Shaping a nanobody against a DUF2188 protein from Cupriavidus

The target is a DUF2188 domain-containing protein from the bacterium Cupriavidus, and the sequence used here may be just one domain of it. The binder is a nanobody, a single antibody domain of 119 residues.

Target sequence: MPNVHVVPSGGKWKVEVERGTQDTPTYDSEDAAIVAATALARKLQGELLVHGADGAIRIRNSFGNDARDVRR

Starting nanobody: QVQLQESGGGLVQSGGSLRLSCAASRNISDFDLMGWYRQAPGNQRELVASINPGDFTLYVDSVKGRFTISRDIAENTVYLQMNSLNPEDTAVYYCKGGRFVRGVWVSYWGKGTQVTVSS

Backbone model:
């Protein structure tokens, strides 16, 4: 299951894909990074994990066969 | 030029509910993200919940199961239903809309609405 991370880094936010080898994008705002990371996690049917400055996960959302994302 | 106007804030007892509304001056389906942020005194403004054009929703863990973000495209309005409120939810709540314009993130904020939860 490929996970996509939003990680704060030096006043910016990085979008990192687990097991990816490509350069990671950076964004000037958290919500821009969240939008980009959400699109990737949906495409890859993985989890979105948004990190806080202290390293704790503030948002965790699964896009695979997660029943919490299914409405009707 | 985009204007966002929040309403629905106020004083409520612990355990109570409020519904916030955010009326937009342009079609809300034009945004890549619409969301609610909050700022308590002495803290940074933080994301609470967001919704994108496909009605995909995200919540911070502290509000999951208690808050619901939704939208009504015909009314150009985004809602935040807040249930099981506790004093730690006390903050000014801001509506935000954001989108990429030619690869650049552009965002718009409302003026905020106060939510106060008493014990």
């Amino acid at each position: 299951m490929p996970n996509v991370h939003v990680v704060p880094s030096g006043g910016k936010w990085k979008v990192e894909v687990e097991r990816g080898t490509q350069d990671t994008p950076t964004y000037d705002s958290e919500d821009a990074a969240i939008v980009a990371a959400t699109a990737l996690a949906r495409k890859l049917q993985g989890e979105l994990l948004v990190h806080g400055a202290d390293g704790a996960i503030r948002i965790r959302n699964s896009f695979g066969n997660d029943a919490r994302d299914v409405r009707r | 030029q985009v204007q966002l106007q929040e309403s629905g804030g106020g004083l409520v007892q612990s355990g109570g509910s409020l519904r916030l509304s955010c009326a937009a001056s342009r079609n809300i389906s034009d945004f890549d993200l619409m969301g609610w942020y909050r700022q308590a005194p002495g803290n940074q403004r933080e994301l609470v919940a967001s919704i994108n054009p496909g009605d995909f929703t995200l919540y911070v863990d502290s509000v999951k199961g208690r808050f619901t973000i939704s939208r009504d495209i015909a009314e150009n309005t985004v809602y935040l239903q807040m249930n099981s409120l506790n004093p730690e939810d006390t903050a000014v709540y801001y509506c935000k809309g954001g989108r990429f314009v030619r690869g650049v993130w552009v965002s718009y904020w409302g003026k905020g609405t106060q939510v106060t939860v008493s014990s």

Residues are numbered sequentially along each chain, not by an antibody scheme. All the structures and binding effects described here come from computation, and none from measurement.

The site on the target has two parts. One is a helix running from E30 to R42, with Y27 and S29 in the loop before it. The other is a strand surface made of L48 and R58 to N61, with F63 just beyond. The starting nanobody reaches the helix with all three binding loops, CDR1 to CDR3, and meets the strands with CDR2 and the adjoining framework. Each mutant is compared with the parent, meaning the best design up to that point.

What happens with L33A, in CDR1, where the binder's leucine rests against D31 and V35 of the target helix? The mutant is predicted to bind more weakly, and the starting design remains the parent. No reliable bound arrangement emerges, so new contacts cannot be described. Alanine may simply be too short to cover this patch of helix.

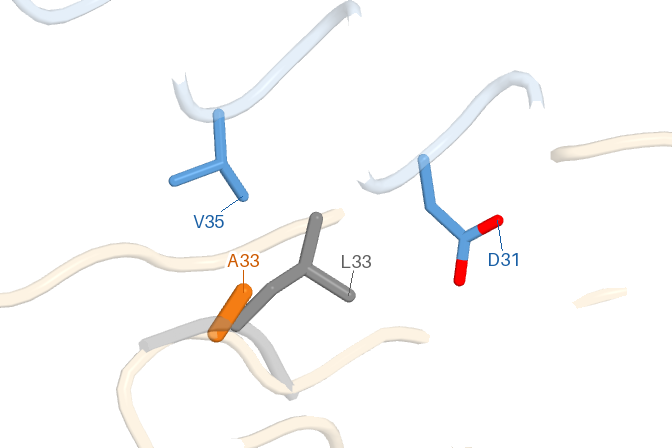
L33A laid onto the parent's pose beside target D31 and V35, with the old side chain in gray, the new one in orange and target residues in blue. The close-ups each come from a single predicted structure, whose polar contacts are dashed; a bond that most other predictions lack is treated as absent in the text.

The binder's N52, in CDR2, only grazes the target's T38. What does N52L do? It is predicted to bind more tightly, and it becomes the parent. The leucine sits against both V35 and T38. Asparagine and leucine are similar in size, but a polar amide is costly to bury without hydrogen-bond partners. A hydrocarbon side chain probably makes a better neighbor for the methyl groups of valine and threonine.

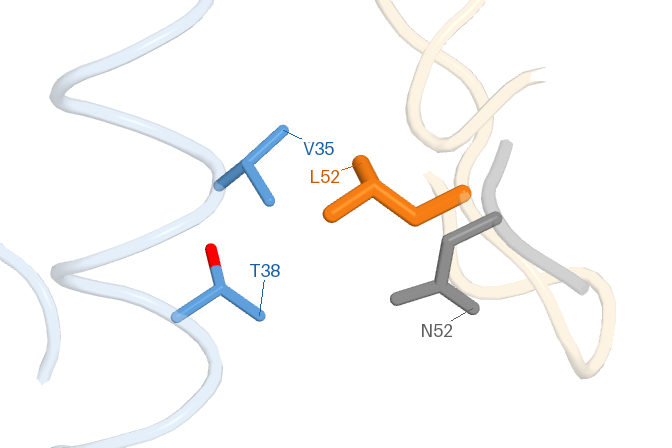
N52L with target residues V35 and T38.

How does L33A fare in this parent, where the binder's L33 touches the target's D31, I34 and V35? Predicted binding is about the same, and the change is not kept. The alanine just brushes V35, while the target's D31 trades a hydrogen bond from the binder's Y37 for one from its W105. The neighboring contacts may make up for the lost packing in this background, so one change can have different effects in different parents.

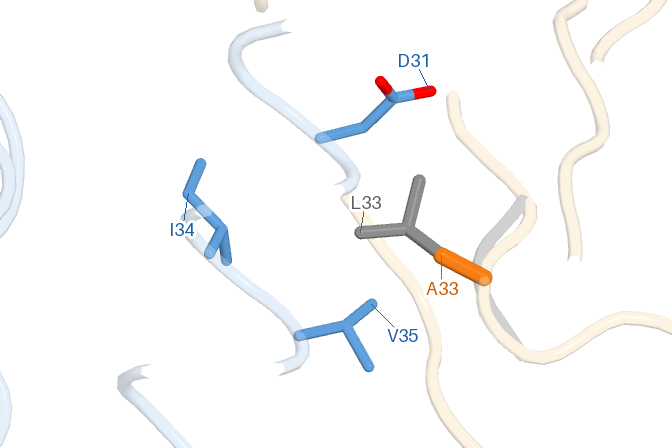
L33A with target residues D31, I34 and V35.

In CDR2, the binder's F56 leans on the target's F63. What follows from F56N? The prediction shows no real difference in binding, and the parent stands. Asparagine still lies against F63 and also meets the target's R42. Two aromatic rings in contact can look important, yet a small polar side chain appears to serve as well here.

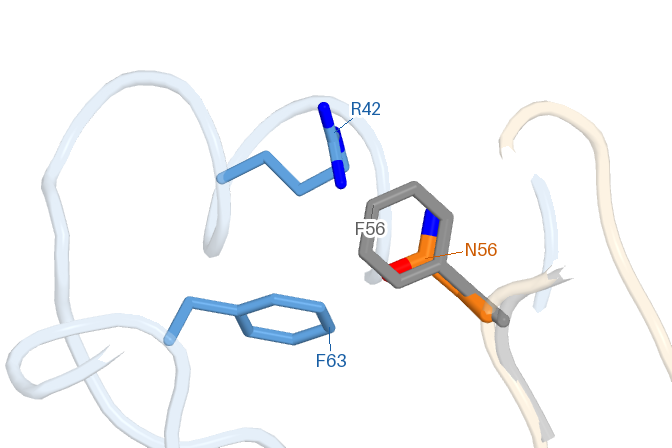
F56N with target residues R42 and F63.

And F56G, which leaves no side chain where the ring met the target's F63? This mutant too is expected to bind much like the parent, which stays. Glycine makes only faint contact with the target's R42. The backbone of the binder's P53 gains a hydrogen bond to R42, and the binder's K64 loses one to the backbone of the target's R60. The phenylalanine seems to contribute little overall in this parent.

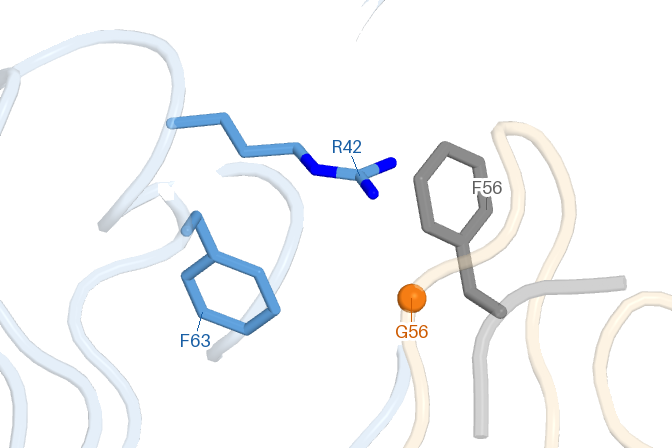
F56G with target residues R42 and F63.

Next door, the binder's T57 is in marginal contact with the target's N61. What is the effect of T57Y? Weaker binding is predicted, so threonine stays. For all its size, the tyrosine only skims N61 and R72 of the target. Elsewhere, the binder's L47 and L52 pick up the target's I59 and I34 respectively, while the binder's D32 comes away from V35. These exchanges do not clearly explain the result, though the ring evidently finds little to lie against.

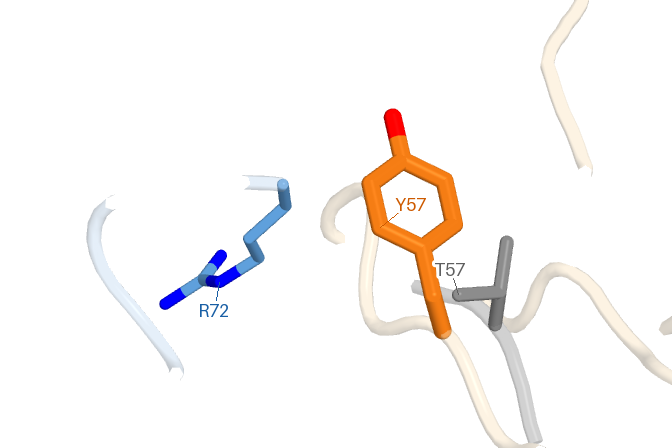
T57Y with target residue R72.

At the base of CDR3, the binder's K96 lies against the target's D31 and forms a salt bridge with it. What should we expect of K96S? The mutant is predicted to bind more tightly, and the parent is now N52L/K96S. Serine hydrogen-bonds to D31. Across the interface, the binder's L47 gains a backbone hydrogen bond with the target's R58, and the binder's V60 settles against that arginine. The L52 contact with V35 and the K64 bond to the target's R60 are lost. A salt bridge carries the cost of stripping water from two charges and restraining a long side chain. A short hydroxyl may satisfy D31 more cheaply and let the two proteins fit together differently.

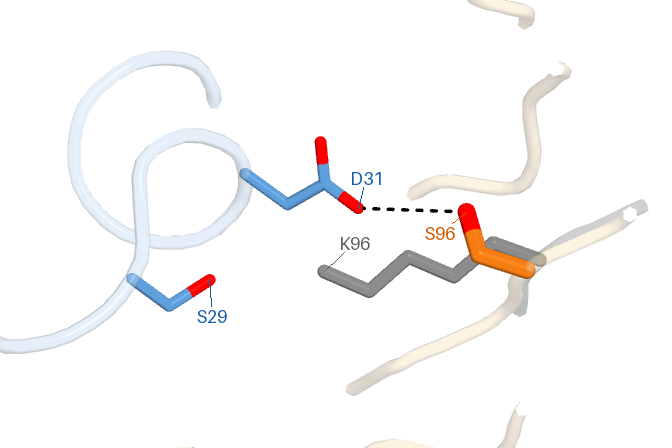
K96S with target residues S29 and D31.

The binder's F100, also in CDR3, nestles among the target's Y27, A32 and V35. What comes of F100L? Predicted binding weakens, and the change is dropped. Leucine loses Y27 and scarcely reaches A32 and V35. The hydrogen bonds from the binder's S96 to D31 and from its L47 to R58 also go, along with an F56 contact with the target's R42. Being hydrophobic is apparently not enough here: the broad ring probably spans a surface that leucine cannot.

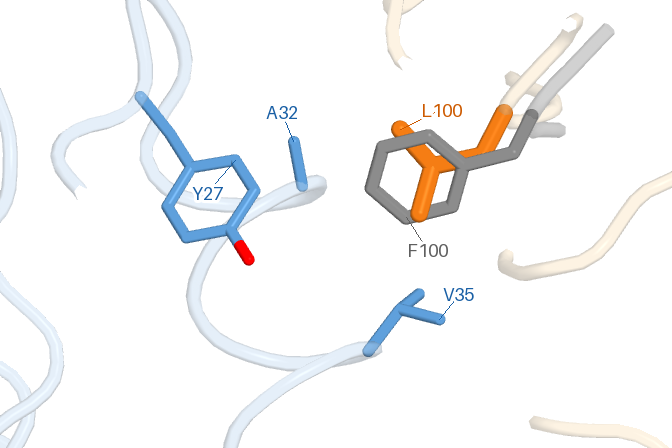
F100L with target residues Y27, A32 and V35.

In the current parent, the binder's F56 touches T38, R42, N61 and F63 of the target. How does F56P turn out? It is predicted to bind far more weakly, and the parent is unchanged. Proline holds no lasting contact, and the nanobody shifts on the target. Although L52 regains V35, the binder's E46 loses a salt bridge with the target's R58, and the L47 and S96 hydrogen bonds disappear. Since glycine was tolerated in the previous parent, losing the ring may not be the whole cause. Proline restricts the backbone and has no amide hydrogen, which could distort CDR2.

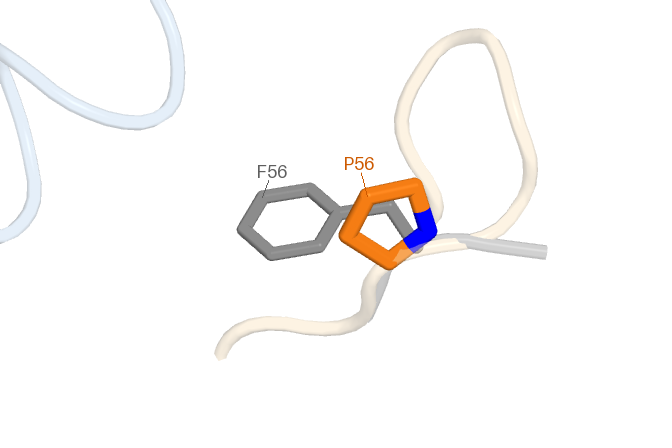
F56P, with the old binder laid onto the new pose and no target residue near enough to be drawn.

What about L33R, at the binder leucine that covers the target's D31, I34 and V35? Much weaker binding is predicted, and leucine is retained. The mutant has no dependable bound pose. The target's acidic E30 and D31 might look like partners for arginine, but this position also faces isoleucine and valine. A long, charged side chain probably cannot fit there while keeping its charge solvated.

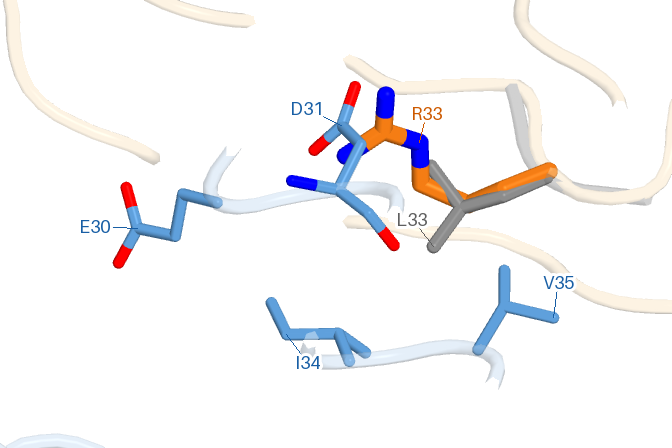
L33R laid onto the parent's pose, with target residues E30, D31, I34 and V35.

On the strand side, the binder's L58 in CDR2 contacts the target's L48, I59 and N61. Where does L58I lead? This mutant is predicted to bind more weakly and is set aside. Isoleucine keeps I59 and N61 but misses L48. The binder's E46 and L47 lose their bonds to the target's R58, and its F56 leaves N61. A new backbone hydrogen bond from the binder's T57 to N61 and renewed L52 contact with V35 seem not to compensate. Leucine and isoleucine have the same atoms, so shape is the likely issue: leucine branches farther from the backbone, which may be what lets it reach L48.

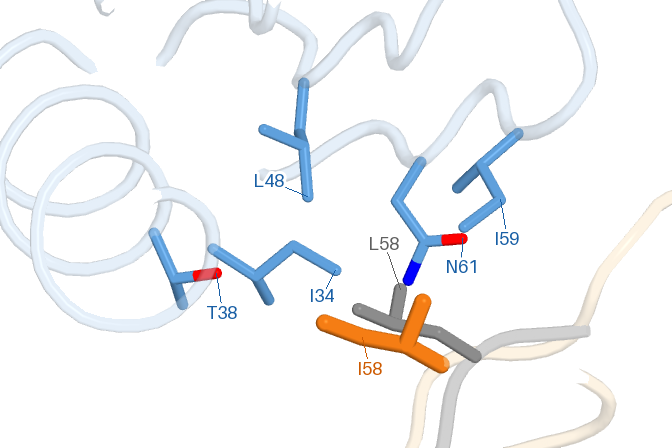
L58I with target residues I34, T38, L48, I59 and N61.

What does F56I do, replacing the binder ring that meets the target's T38, R42, N61 and F63? Tighter binding is predicted, making N52L/F56I/K96S the parent. Isoleucine touches only R42 and F63, and the binder's L52 is back against V35. A compact hydrophobic side chain may keep the useful packing while letting CDR2 seat better on the helix, without proline's restriction on the backbone. A wider spread of contacts need not mean a better fit.

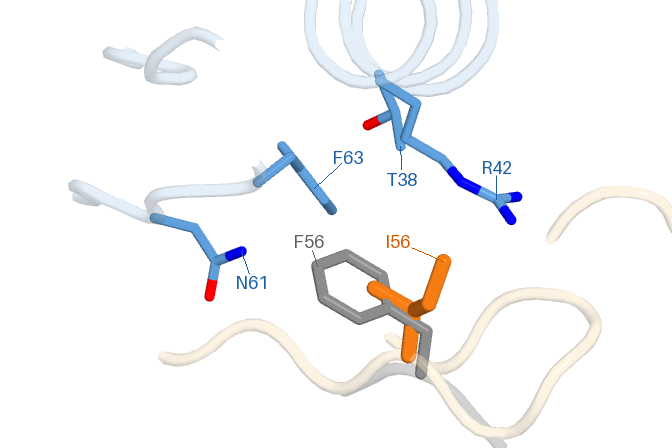
F56I with target residues T38, R42, N61 and F63.

The binder's P53, in CDR2, has only a glancing contact with the target's R42. What happens with P53R? Predicted binding hardly moves, and the parent stays. The new arginine forms no persistent contact with the target. It probably points into solvent, avoiding the like charge of R42.

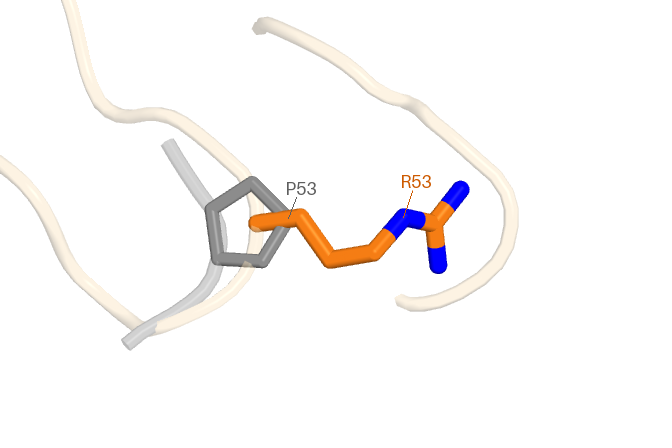
P53R, with no target residue near enough to be drawn.

How does L33A behave with all the parent's changes in place, the binder's L33 still lying on the target's D31, I34 and V35? It is predicted to bind more weakly, so L33 remains. Alanine keeps just a light touch on V35, and no new contact appears elsewhere. That differs from the N52L parent, where the hydrogen bonding around D31 rearranged. The leucine's packing seems useful, though how much it is missed depends on its surroundings.

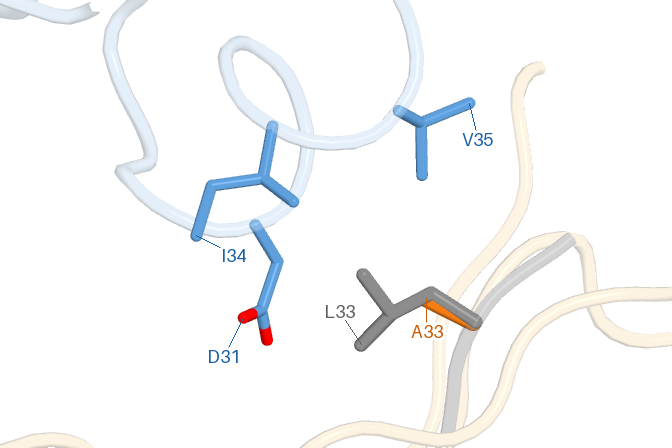
L33A in the N52L/F56I/K96S parent, with target residues D31, I34 and V35.

The binder's L52 lies across the target's V35 and T38. What is the result of L52P? The mutant is expected to bind more weakly, and it is not carried forward. Proline keeps T38 but gives up V35, which the binder's P53 now touches instead. Of the side chains tried at 52, leucine appears best at combining a nonpolar surface with enough reach. Adjacent prolines may also constrain the loop.

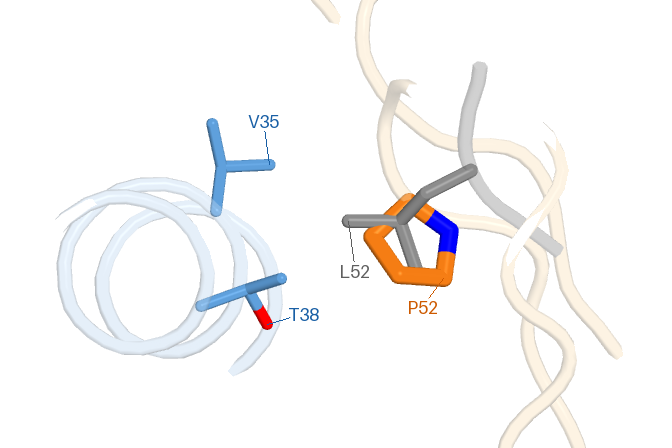
L52P with target residues V35 and T38.

Does P53E make a difference, at the binder proline that grazes the target's R42? Binding is predicted to stay about level, and proline is kept. Glutamate also only grazes R42, with no salt bridge. Neither charge has much effect at 53, which suggests that this side chain lies outside the working interface.

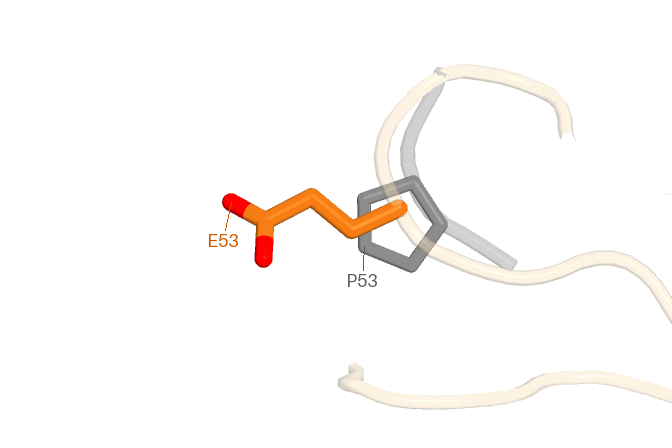
P53E, with no target residue near enough to be drawn.

In CDR3, the binder's W105 hydrogen-bonds to the target's S29 and rests on S29, D31, A32 and V35. What follows from W105F? The mutant is predicted to bind about as well as the parent, which keeps its place. Phenylalanine loses S29 but still covers D31, A32 and V35. The ring's packing on the helix probably matters more than the hydrogen bond at its edge.

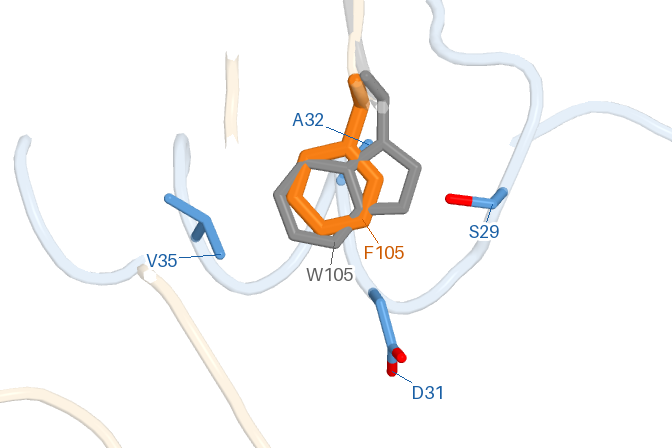
W105F with target residues S29, D31, A32 and V35.

The binder's Y59, at the end of CDR2, lightly touches the target's R58 and I59. What does Y59F do? Predicted binding is essentially unchanged, and tyrosine stays. Phenylalanine makes the same faint contacts, so the hydroxyl appears to add little to the interface.

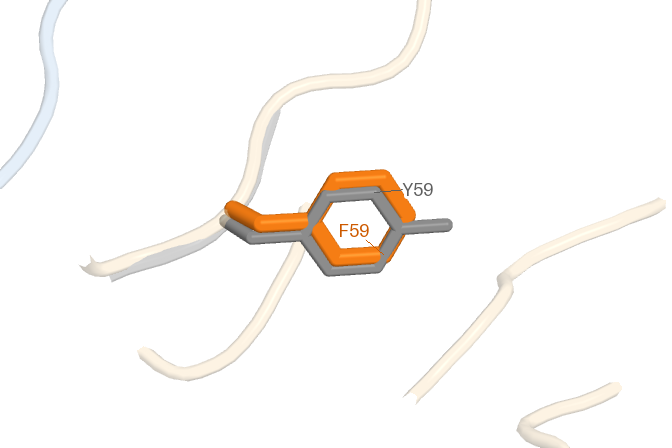
Y59F, with no target residue near enough to be drawn.

The best design overall is N52L/F56I/K96S. It is predicted to bind far more tightly than the starting nanobody, and its interface is modelled with confidence.

Final nanobody: QVQLQESGGGLVQSGGSLRLSCAASRNISDFDLMGWYRQAPGNQRELVASILPGDITLYVDSVKGRFTISRDIAENTVYLQMNSLNPEDTAVYYCSGGRFVRGVWVSYWGKGTQVTVSS

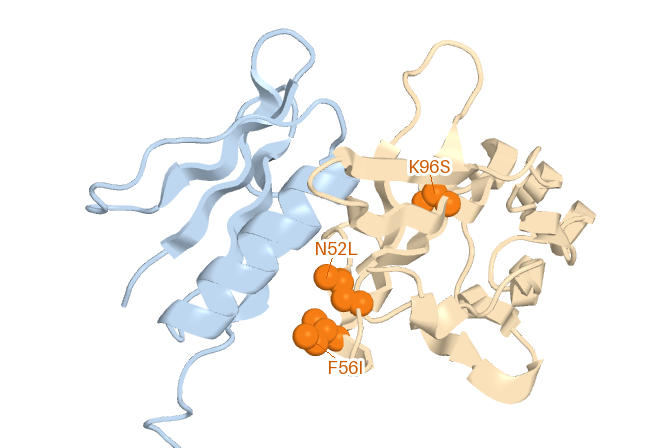
The whole final complex, with the target in pale blue, the binder in pale orange and the side chains that differ from the start as orange spheres.

What, then, does this target want from a binder? The predictions favor nonpolar cover for its helix, centered on V35. Leucines at binder positions 33 and 52 supply part of it, reaching I34 and T38 respectively. CDR3 supplies the rest with aromatic rings: phenylalanine at 100, which extends to the target's Y27, and either tryptophan or phenylalanine at 105. Near the target's D31, a small serine at binder position 96 is favored over lysine, and the binder's Y37 provides a hydrogen bond to that aspartate in the final model.

Toward the strands, the predictions favor isoleucine at binder position 56, against the target's R42 and F63, and leucine at 58, against L48, I59 and N61. The binder's V60 on the target's I59 and the backbone bond from its D61 to R58 are present in both the starting and final models, though neither residue was changed. Binder position 53 tolerates either charge, and 59 can do without its hydroxyl. The predictions argue most strongly against arginine at 33 and proline at 56. They also disfavor proline at 52, tyrosine at 57, isoleucine at 58, leucine at 100 and, in most backgrounds tried, alanine at 33.